Side-chain replacements in a nanobody against a YkgJ family protein

The starting design was a nanobody (VHH) modelled against the YkgJ family cysteine cluster protein of a Thermoprotei archaeon, which it met mainly through its CDR3 loop. All structures, and all judgments of whether a replacement strengthened, weakened or maintained binding, came from computation rather than measurement.

Target sequence: MTLTRRVWESCVLKYLKKDLFKDMFRCLKCAKCCYETEMILLKSDIARLKALGYDLNKVAIKVNNYYQLRNINGHCVFLDEKTKLCKIYEHRPLGCRLYPIVIDIEELKVTVDSECPAAYTVTVEDIIKNRDLILKVLNELREMNII

Starting design: QVQLVESGGGLVQAGGSLRLSCAASGRTERIRRMGWFRQAQGKEREFVATIRSYDGETYYTNSVKGRFTISRDDATNTVYLQMNSLKPEDTAIYYCAALVRLRFYSSIGSGGYDYWGQGTQVTVSS

In silico complex, binder last:
Amino acid sequence: MTLTRRVWESCVLKYLKKDLFKDMFRCLKCAKCCYETEMILLKSDIARLKALGYDLNKVAIKVNNYYQLRNINGHCVFLDEKTKLCKIYEHRPLGCRLYPIVIDIEELKVTVDSECPAAYTVTVEDIIKNRDLILKVLNELREMNII
Amino acid sequence: QVQLVESGGGLVQAGGSLRLSCAASGRTERIRRMGWFRQAQGKEREFVATIRSYDGETYYTNSVKGRFTISRDDATNTVYLQMNSLKPEDTAIYYCAALVRLRFYSSIGSGGYDYWGQGTQVTVSS
């Protein structure tokens, strides 16, 4: 709780700059974030994927004491390369829903991934609007002993 | 706390081959991924190839697919880049890099590689 709150408060203080754009983040649908992806799957992500009927062994890999999203031929298993769209867009792992908002586990910081071509469109309002999701992710990572 | 030393660069004629090596030392058990990047004079550093420590998964930039092979020797903590059918366009300083830091989410384009070697020059003459 206290660690999670400190991480959130540090993020808010860092990103209180006024953005030039009034609109929320706008994905360019370029699929760059889906290549060589290392997305940690939260317990809630695993439960949701299983509820959709996916075999965890086919869509994830186990790394030490956690799972991450499986890649096939250099891209996320759920990426449709022809359309550049996610096959499960409405049910994406929480990290994918937050992207380009990302969490640096080693530094315990919430940041924006500049590798996303639309990262410049992320506003402080986007970060604040996602407060509950960010805190949920931080809490699940803590409960999984990842942070 | 990870140190990377590249070797194997040099001058080679077009169509030739070179094998680069990157020896890792220090806290090598923490390395999650090793990669090769290159920087031609006057250009930005670009991704070439990567190998994941956990399962050995590899990925290559398109311009080197079928010509370059990244591999790893776990016993010596050394990563190799076998470069075949070299072209003058492959001329660059080649850098070895190691990703150690755990992030909730990362991709190959992120600034996530934490440790870098000093580089080794590869020159391909026509």
């Amino acid at each position: 709780m206290t660690l999670t709150r400190r991480v959130w408060e540090s993020c808010v203080l860092k990103y209180l700059k006024k953005d030039l754009f009034k609109d929320m983040f706008r994905c360019l649908k370029c699929a760059k974030c889906c290549y060589e992806t290392e997305m940690i799957l939260l317990k809630s992500d695993i439960a949701r994927l299983k509820a959709l009927g996916y075999d965890l062994n086919k869509v994830a890999i186990k790394v030490n004491n956690y799972y991450q999203l499986r890649n096939i031929n250099g891209h996320c298993v759920f990426l449709d390369e022809k359309t550049k769209l996610c096959k499960i867009y409405e049910h994406r792992p929480l990290g994918c829903r937050l992207y380009p908002i990302v969490i640096d586990i080693e530094e315990l910081k919430v940041t924006v991934d500049s590798e996303c071509p639309a990262a410049y469109t992320v506003t402080v309002e986007d970060i604040i609007k996602n407060r509950d999701l960010i805190l949920k992710v931080l809490n699940e990572l803590r409960e999984m002993n990842i942070i | 706390q990870v140190q990377l030393v590249e070797s194997g660069g040099g001058l080679v004629q077009a169509g030739g081959s070179l094998r680069l090596s990157c020896a890792a030392s220090g806290r090598t058990e923490r390395i999650r991924r090793m990669g090769w990047f290159r920087q031609a004079q006057g250009k930005e550093r670009e991704f070439v190839a990567t190998i994941r420590s956990y399962d050995g998964e590899t990925y290559y930039t398109n311009s080197v697919k079928g010509r370059f092979t990244i591999s790893r020797d776990d016993a010596t903590n050394t990563v190799y880049l076998q470069m075949n059918s070299l072209k003058p366009e492959d001329t660059a300083i080649y850098y070895c890099a190691a990703l150690v830091r755990l992030r909730f989410y990362s991709s190959i384009g992120s600034g996530g590689y934490d440790y870098w070697g000093q580089g080794t020059q590869v020159t391909v003459s026509s």

Numbering is sequential along each chain and follows no antibody scheme. Residues belong to the binder unless identified as the target's.

In CDR3, L102 and F104 lay against a hydrophobic patch around target I40 and I105, while Y105 rested among target C33, T37, M39, Y99 and V102. The loop's backbone formed hydrogen bonds with that of target E38, I40, I103 and I105. Around this core, R30, R32 and R33 of CDR1 and R101 and R103 of CDR3 paired with acidic target side chains. From CDR2, Y54 touched target I61 and K62, and Y59 touched target E36 and G74. Each new design was built from, and compared with, the best so far, called the working design.

The first design carried Y59→F and was predicted to be neutral. Phenylalanine kept the packing against target E36 and G74 and added target Y35, suggesting that the tyrosine hydroxyl contributed little. The starting sequence remained the working design.

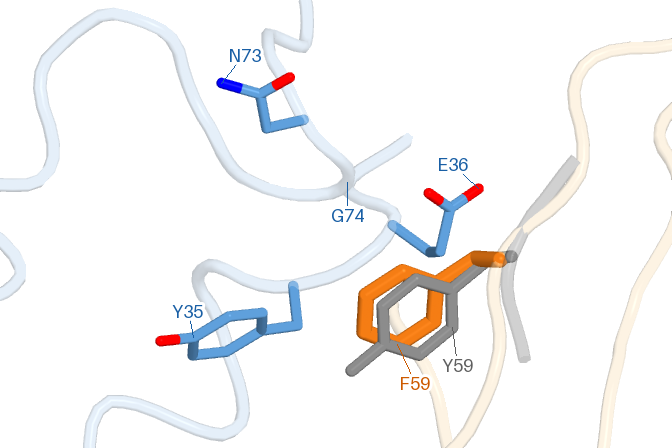
Y59→F beside target Y35, E36, N73 and G74, with the old side chain in gray, the new one in orange and target residues in blue. Dashes in these pictures mark polar contacts in a single prediction; only those that persist from model to model count as bonds in the text.

With S107→R in CDR3, computed binding went up. Serine had only grazed target K32, C33, Y35 and E36, whereas the long, positively charged arginine formed a salt bridge with target E115, a likely source of the gain. Elsewhere, R52 engaged target E38 and Q68, while R32 lost its bridge to target E38 and R33 its bridge to target E36. This became the working design.

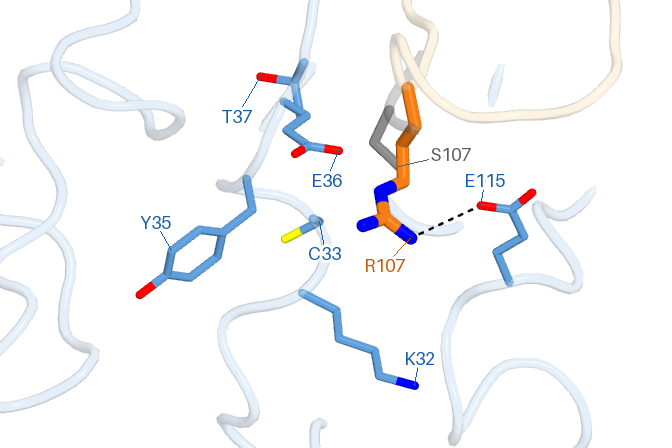
S107→R with target K32, C33, Y35, E36, T37 and E115.

The L102→I/Y105→N design was predicted to bind more weakly. Isoleucine stayed against target I105 but lost leucine's contacts with target I40 and Y66. Asparagine made hydrogen bonds to the backbone of target G95, I101 and I103, yet gave up the ring's packing on target T37 and Y99. The new polar bonds may not have repaid the lost packing, though neither replacement was tested alone.

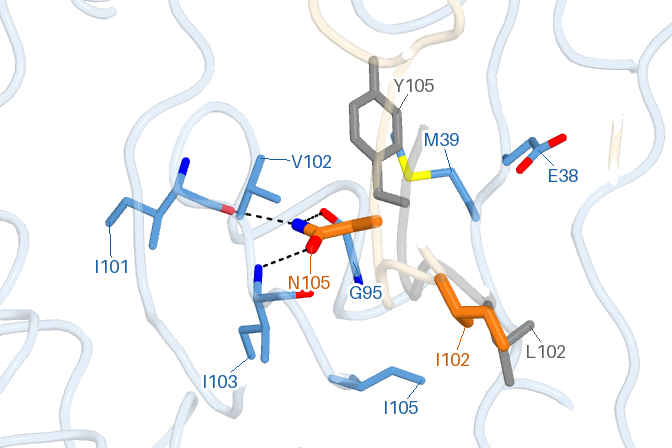
L102→I/Y105→N among target M39, G95, I101, I103 and I105.

Y105→L/S110→K gave a predicted loss. Leucine preserved the packing on target T37, M39 and Y99 but could not reproduce tyrosine's hydrogen bond to the backbone of target C33. Lysine settled against target E115, which serine had hardly reached, and R107 lost its salt bridge there. Competition between two positive side chains for one carboxylate was a possible cause.

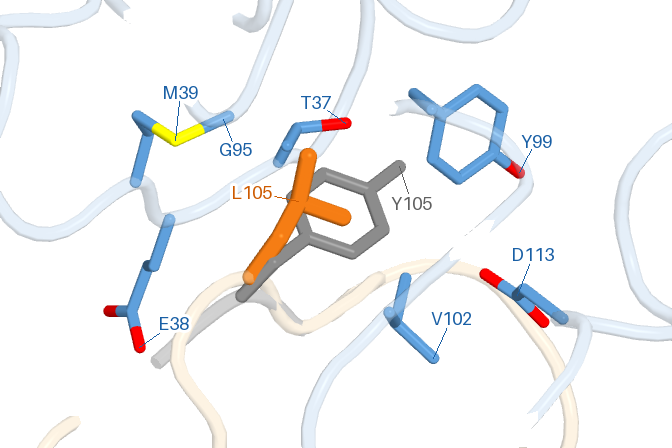
Y105→L with target T37, M39, Y99 and V102.

R107→T was predicted to be deleterious. The short, uncharged threonine made only glancing contacts, and the salt bridge to target E115 disappeared. The wider interface drifted back toward its starting arrangement, with R52 releasing target E38 and Q68. This supported the inference that reach and positive charge mattered at position 107.

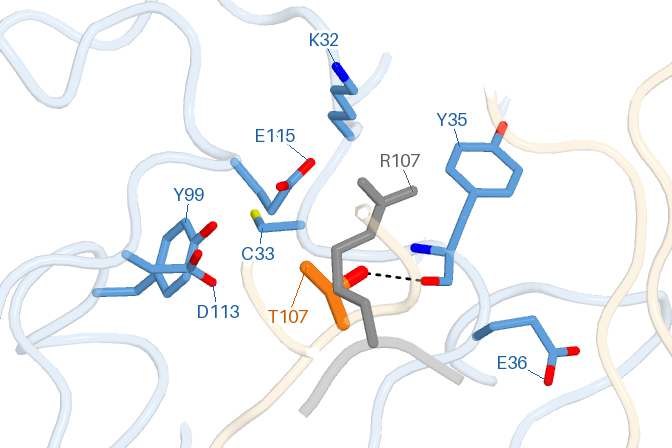
R107→T near target K32, Y35, Y99, D113 and E115.

Computed binding went down with Y54→D. In the working design this CDR2 ring lay along target K62, V63 and N64, but aspartate merely brushed target V63. R52 also lost its hydrogen bond to target Q68. A small, charged side chain probably could not cover the surface that the ring had buried.

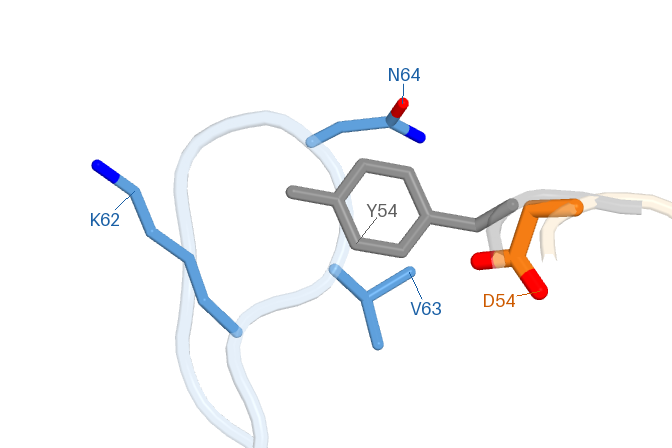
Y54→D beside target K62, V63 and N64.

Y54→W/Y105→T was predicted to be severely damaging. It enlarged the ring that lay along target K62 to N64 and removed the one that rested on target T37, M39 and Y99. The complex could not be modelled reliably, so there were no new contacts to explain the result.

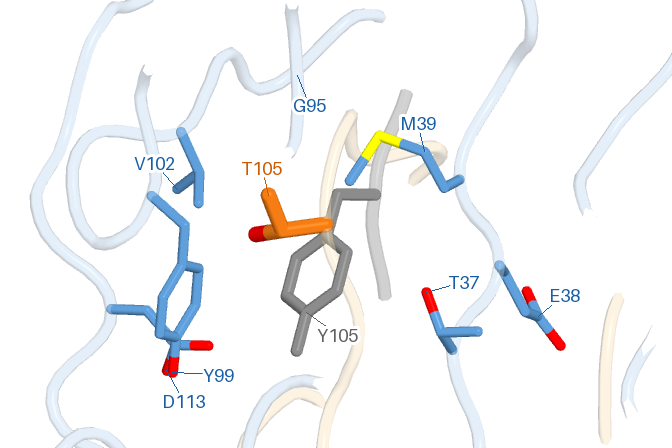
The site of Y105→T, with target T37, M39, Y99 and V102.

Y59→S was predicted to be tolerated, leaving binding about the same. Tyrosine by then only skimmed target N71 and G74, and serine formed a hydrogen bond to target E36 instead. The contacts of R52 with target Q68 and of L102 with target Y66 lapsed without evident net cost. Position 59 appeared not to need a ring, and the working design was unchanged.

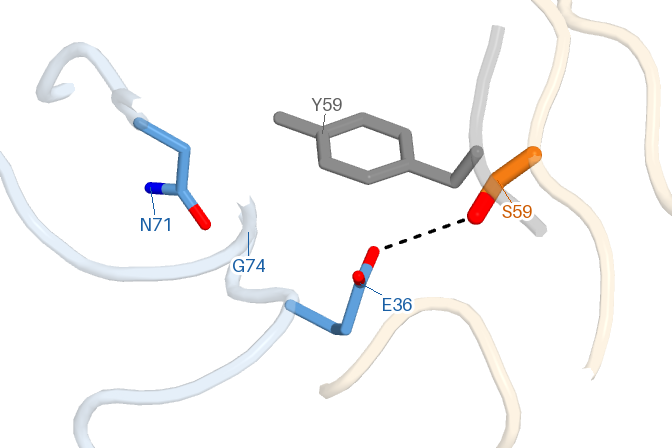
Y59→S with target E36, N71 and G74.

The CDR3 pair I108→T/G109→L produced a predicted loss. Threonine kept the backbone pairing with target E36 and added a hydrogen bond there, but packed only on target E38, where isoleucine had spanned target E36 to E38. Leucine added packing on target Y35 and E36, while R52 lost its bridge to target E38. Reduced cover at 108 or the loss of glycine's flexibility could have been responsible.

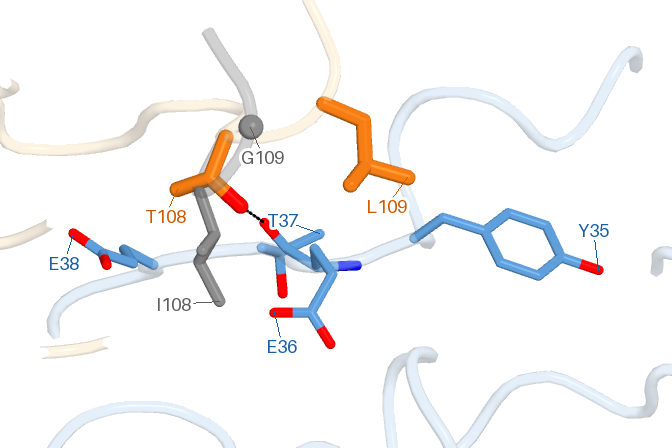
I108→T/G109→L along target Y35, E36, T37 and E38.

With R33→D, the nanobody was predicted to bind much more weakly. Arginine had formed a salt bridge with target E38, and aspartate put a negative charge beside that same carboxylate. Turning attraction into repulsion was the most direct explanation, and the single replacement pointed to this CDR1 position as an important one.

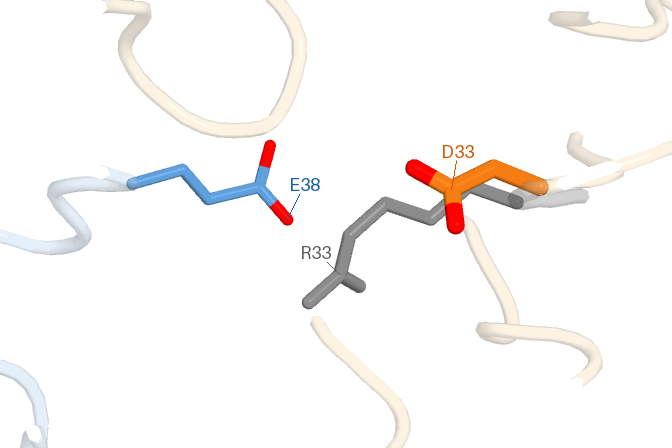
R33→D opposite target E38.

A large predicted loss followed R52→F/Y105→F. The first replacement removed the charged group that had engaged target E38 and Q68, and the second removed the hydroxyl that had bonded to target C33. No dependable binding geometry emerged, and the two effects could not be separated.

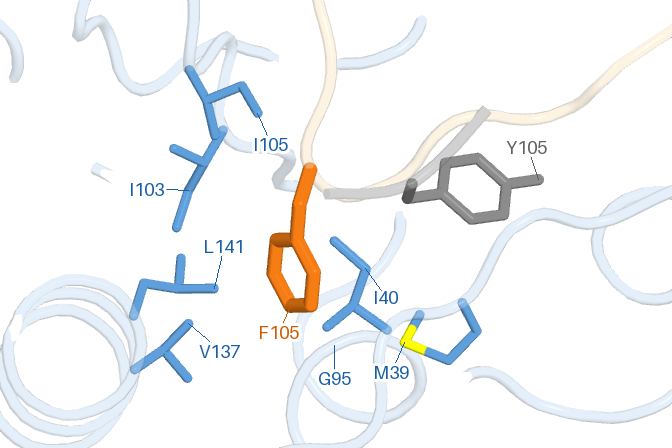
The site of Y105→F, with target M39, I40, G95 and I103.

Y105→F/S110→G was predicted to be damaging. Phenylalanine kept tyrosine's packing and extended it to target C33 and V102, but lacked the hydrogen bond to the backbone of target C33. Glycine, like serine, scarcely met target E115. The missing bond or a more mobile loop might have outweighed the added packing.

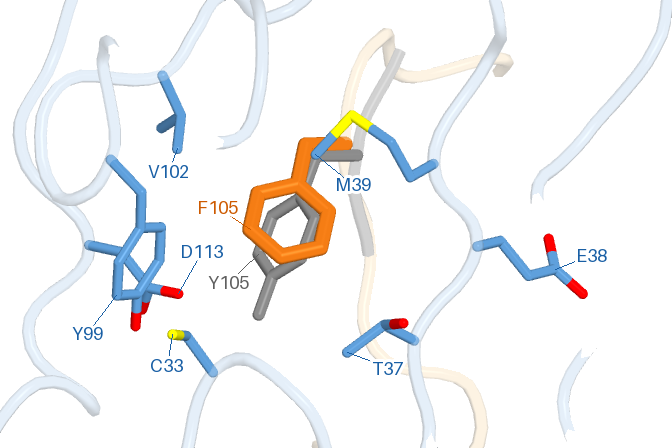
Y105→F among target C33, T37, M39, Y99 and V102.

For Y59→W/Y105→F, computed binding also fell. Tryptophan lay against target E36 and G74 more fully than tyrosine had, and F105 again traded the hydrogen bond to target C33 for packing. Because position 59 had accepted other side chains, suspicion fell on F105, although a cost from the bulky tryptophan could not be excluded.

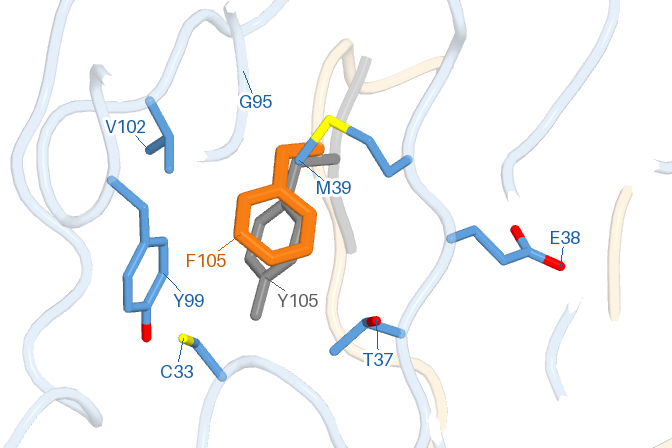
Y105→F with target C33, T37, M39, G95, Y99 and V102.

The F104→L/G111→S design was predicted to bind more tightly. The smaller leucine gave up target L42 and L141 but stayed in the hydrophobic patch, gaining packing and a backbone hydrogen bond with target I103. Nearby, L102 gained a backbone bond to target I105, and R103 a salt bridge to target D104. Position 111 made no lasting contact before or after. The loop may have seated better, though an indirect contribution from serine remained possible. Both replacements joined R107 in the working design.

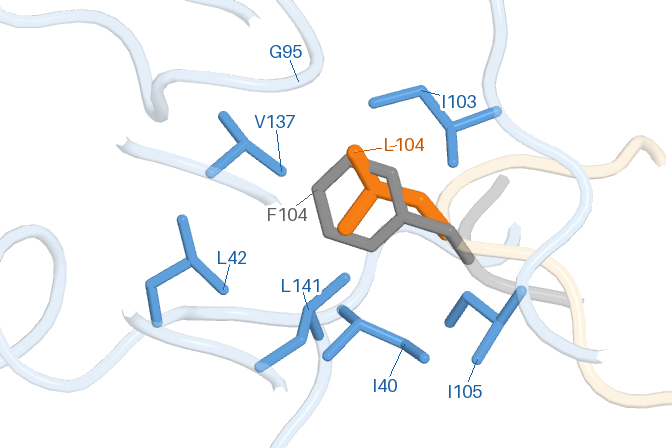
F104→L among target I40, L42, G95, I103, I105, V137 and L141.

Computed binding dropped sharply with R107→W/I108→R. Tryptophan packed broadly and formed hydrogen bonds to target Y99 and D113, but could not keep the salt bridge to target E115. At 108, the backbone bond shifted from target E36 to target Y35 and packing on target E38 vanished, as did the bridge from R52 to that residue. The new contacts apparently did not compensate for the lost charge pairs and shifted backbone pairing.

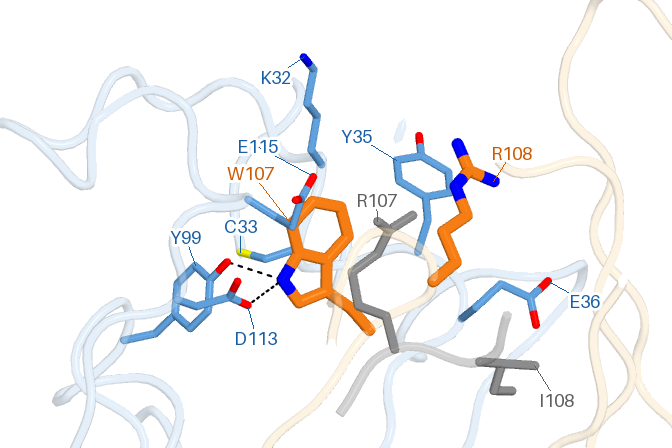
R107→W/I108→R with target K32, Y35, E36, Y99, D113 and E115.

R101→N/Y105→P was predicted to be beneficial. Asparagine stayed against target E106 but surrendered the salt bridges to target D104 and E107. Proline lost the contacts with target C33, kept target T37, M39 and Y99, and added target V102. Meanwhile, R107 exchanged a close approach to the positive charge of target K32 for hydrogen bonds to that residue's backbone and to target T37. Proline restricts the backbone and may have stabilized a suitable loop shape, but its effect was not isolated. Both replacements were carried forward.

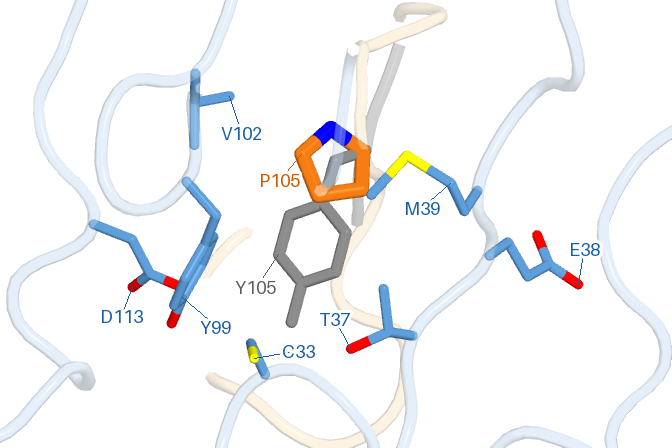
Y105→P among target C33, T37, M39, Y99 and V102.

R33→A/L102→F was predicted to be strongly deleterious. Alanine lost the salt bridge to target E38 and made no consistent contact in its place. Phenylalanine retained packing on target I40, Y66 and I105 and reached target I146. Given the result of R33→D, the missing arginine was the likelier cause, though F102 could not be judged separately.

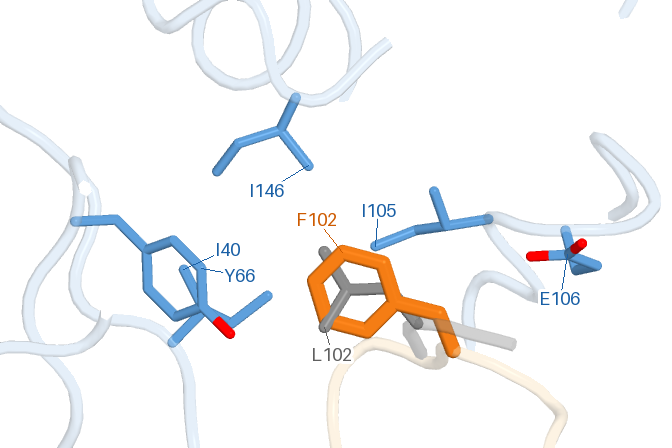
L102→F with target I40, Y66, I105, E106 and I146.

The best design overall carried R101→N/F104→L/Y105→P/S107→R/G111→S. It was predicted to bind much more tightly than the starting design, with moderate confidence in the modelled interface.

Final design: QVQLVESGGGLVQAGGSLRLSCAASGRTERIRRMGWFRQAQGKEREFVATIRSYDGETYYTNSVKGRFTISRDDATNTVYLQMNSLKPEDTAIYYCAALVNLRLPSRIGSSGYDYWGQGTQVTVSS

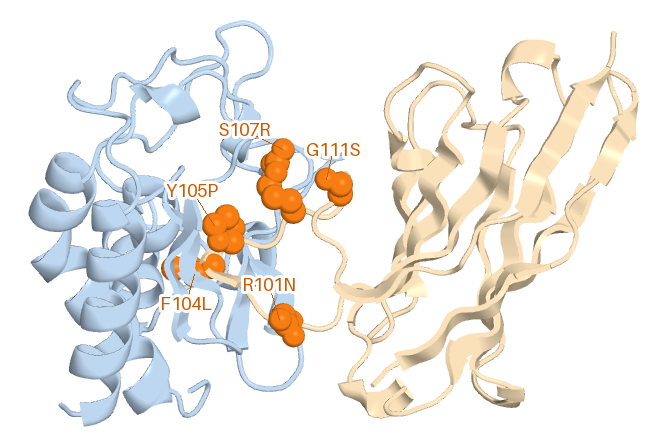
The whole final complex, with the target in pale blue, the binder in pale orange and the side chains that differ from the start as orange spheres.

Against this target, the predictions favored a hydrophobic CDR3 core that paired its backbone with the target's. L102 and L104 covered the patch around target I40, I103 and I105, P105 sat against target T37, M39, Y99 and V102, and S106 and I108 bonded to the backbone of target E38 and E36, respectively. Aromatic rings were not required at 104 or 105. Position 105 was only ever changed alongside another, however, and the designs with N, L, T or F there all lost computed binding.

Around that core, the predictions favored arginines facing particular acidic residues: R33 and R52 at target E38, and R107 at target E115 and D113. The evidence was clearest for 33 and 107, which were changed singly, whereas the charge at 101 was dispensable in combination with P105. Tyrosine was preferred at 54, against target V63 and N64, while position 59 accepted either phenylalanine or serine. The predictions argued against an acid at 33 or 54, against designs that removed the arginine at 33, 52 or 107, and against added bulk that came at the expense of those salt bridges.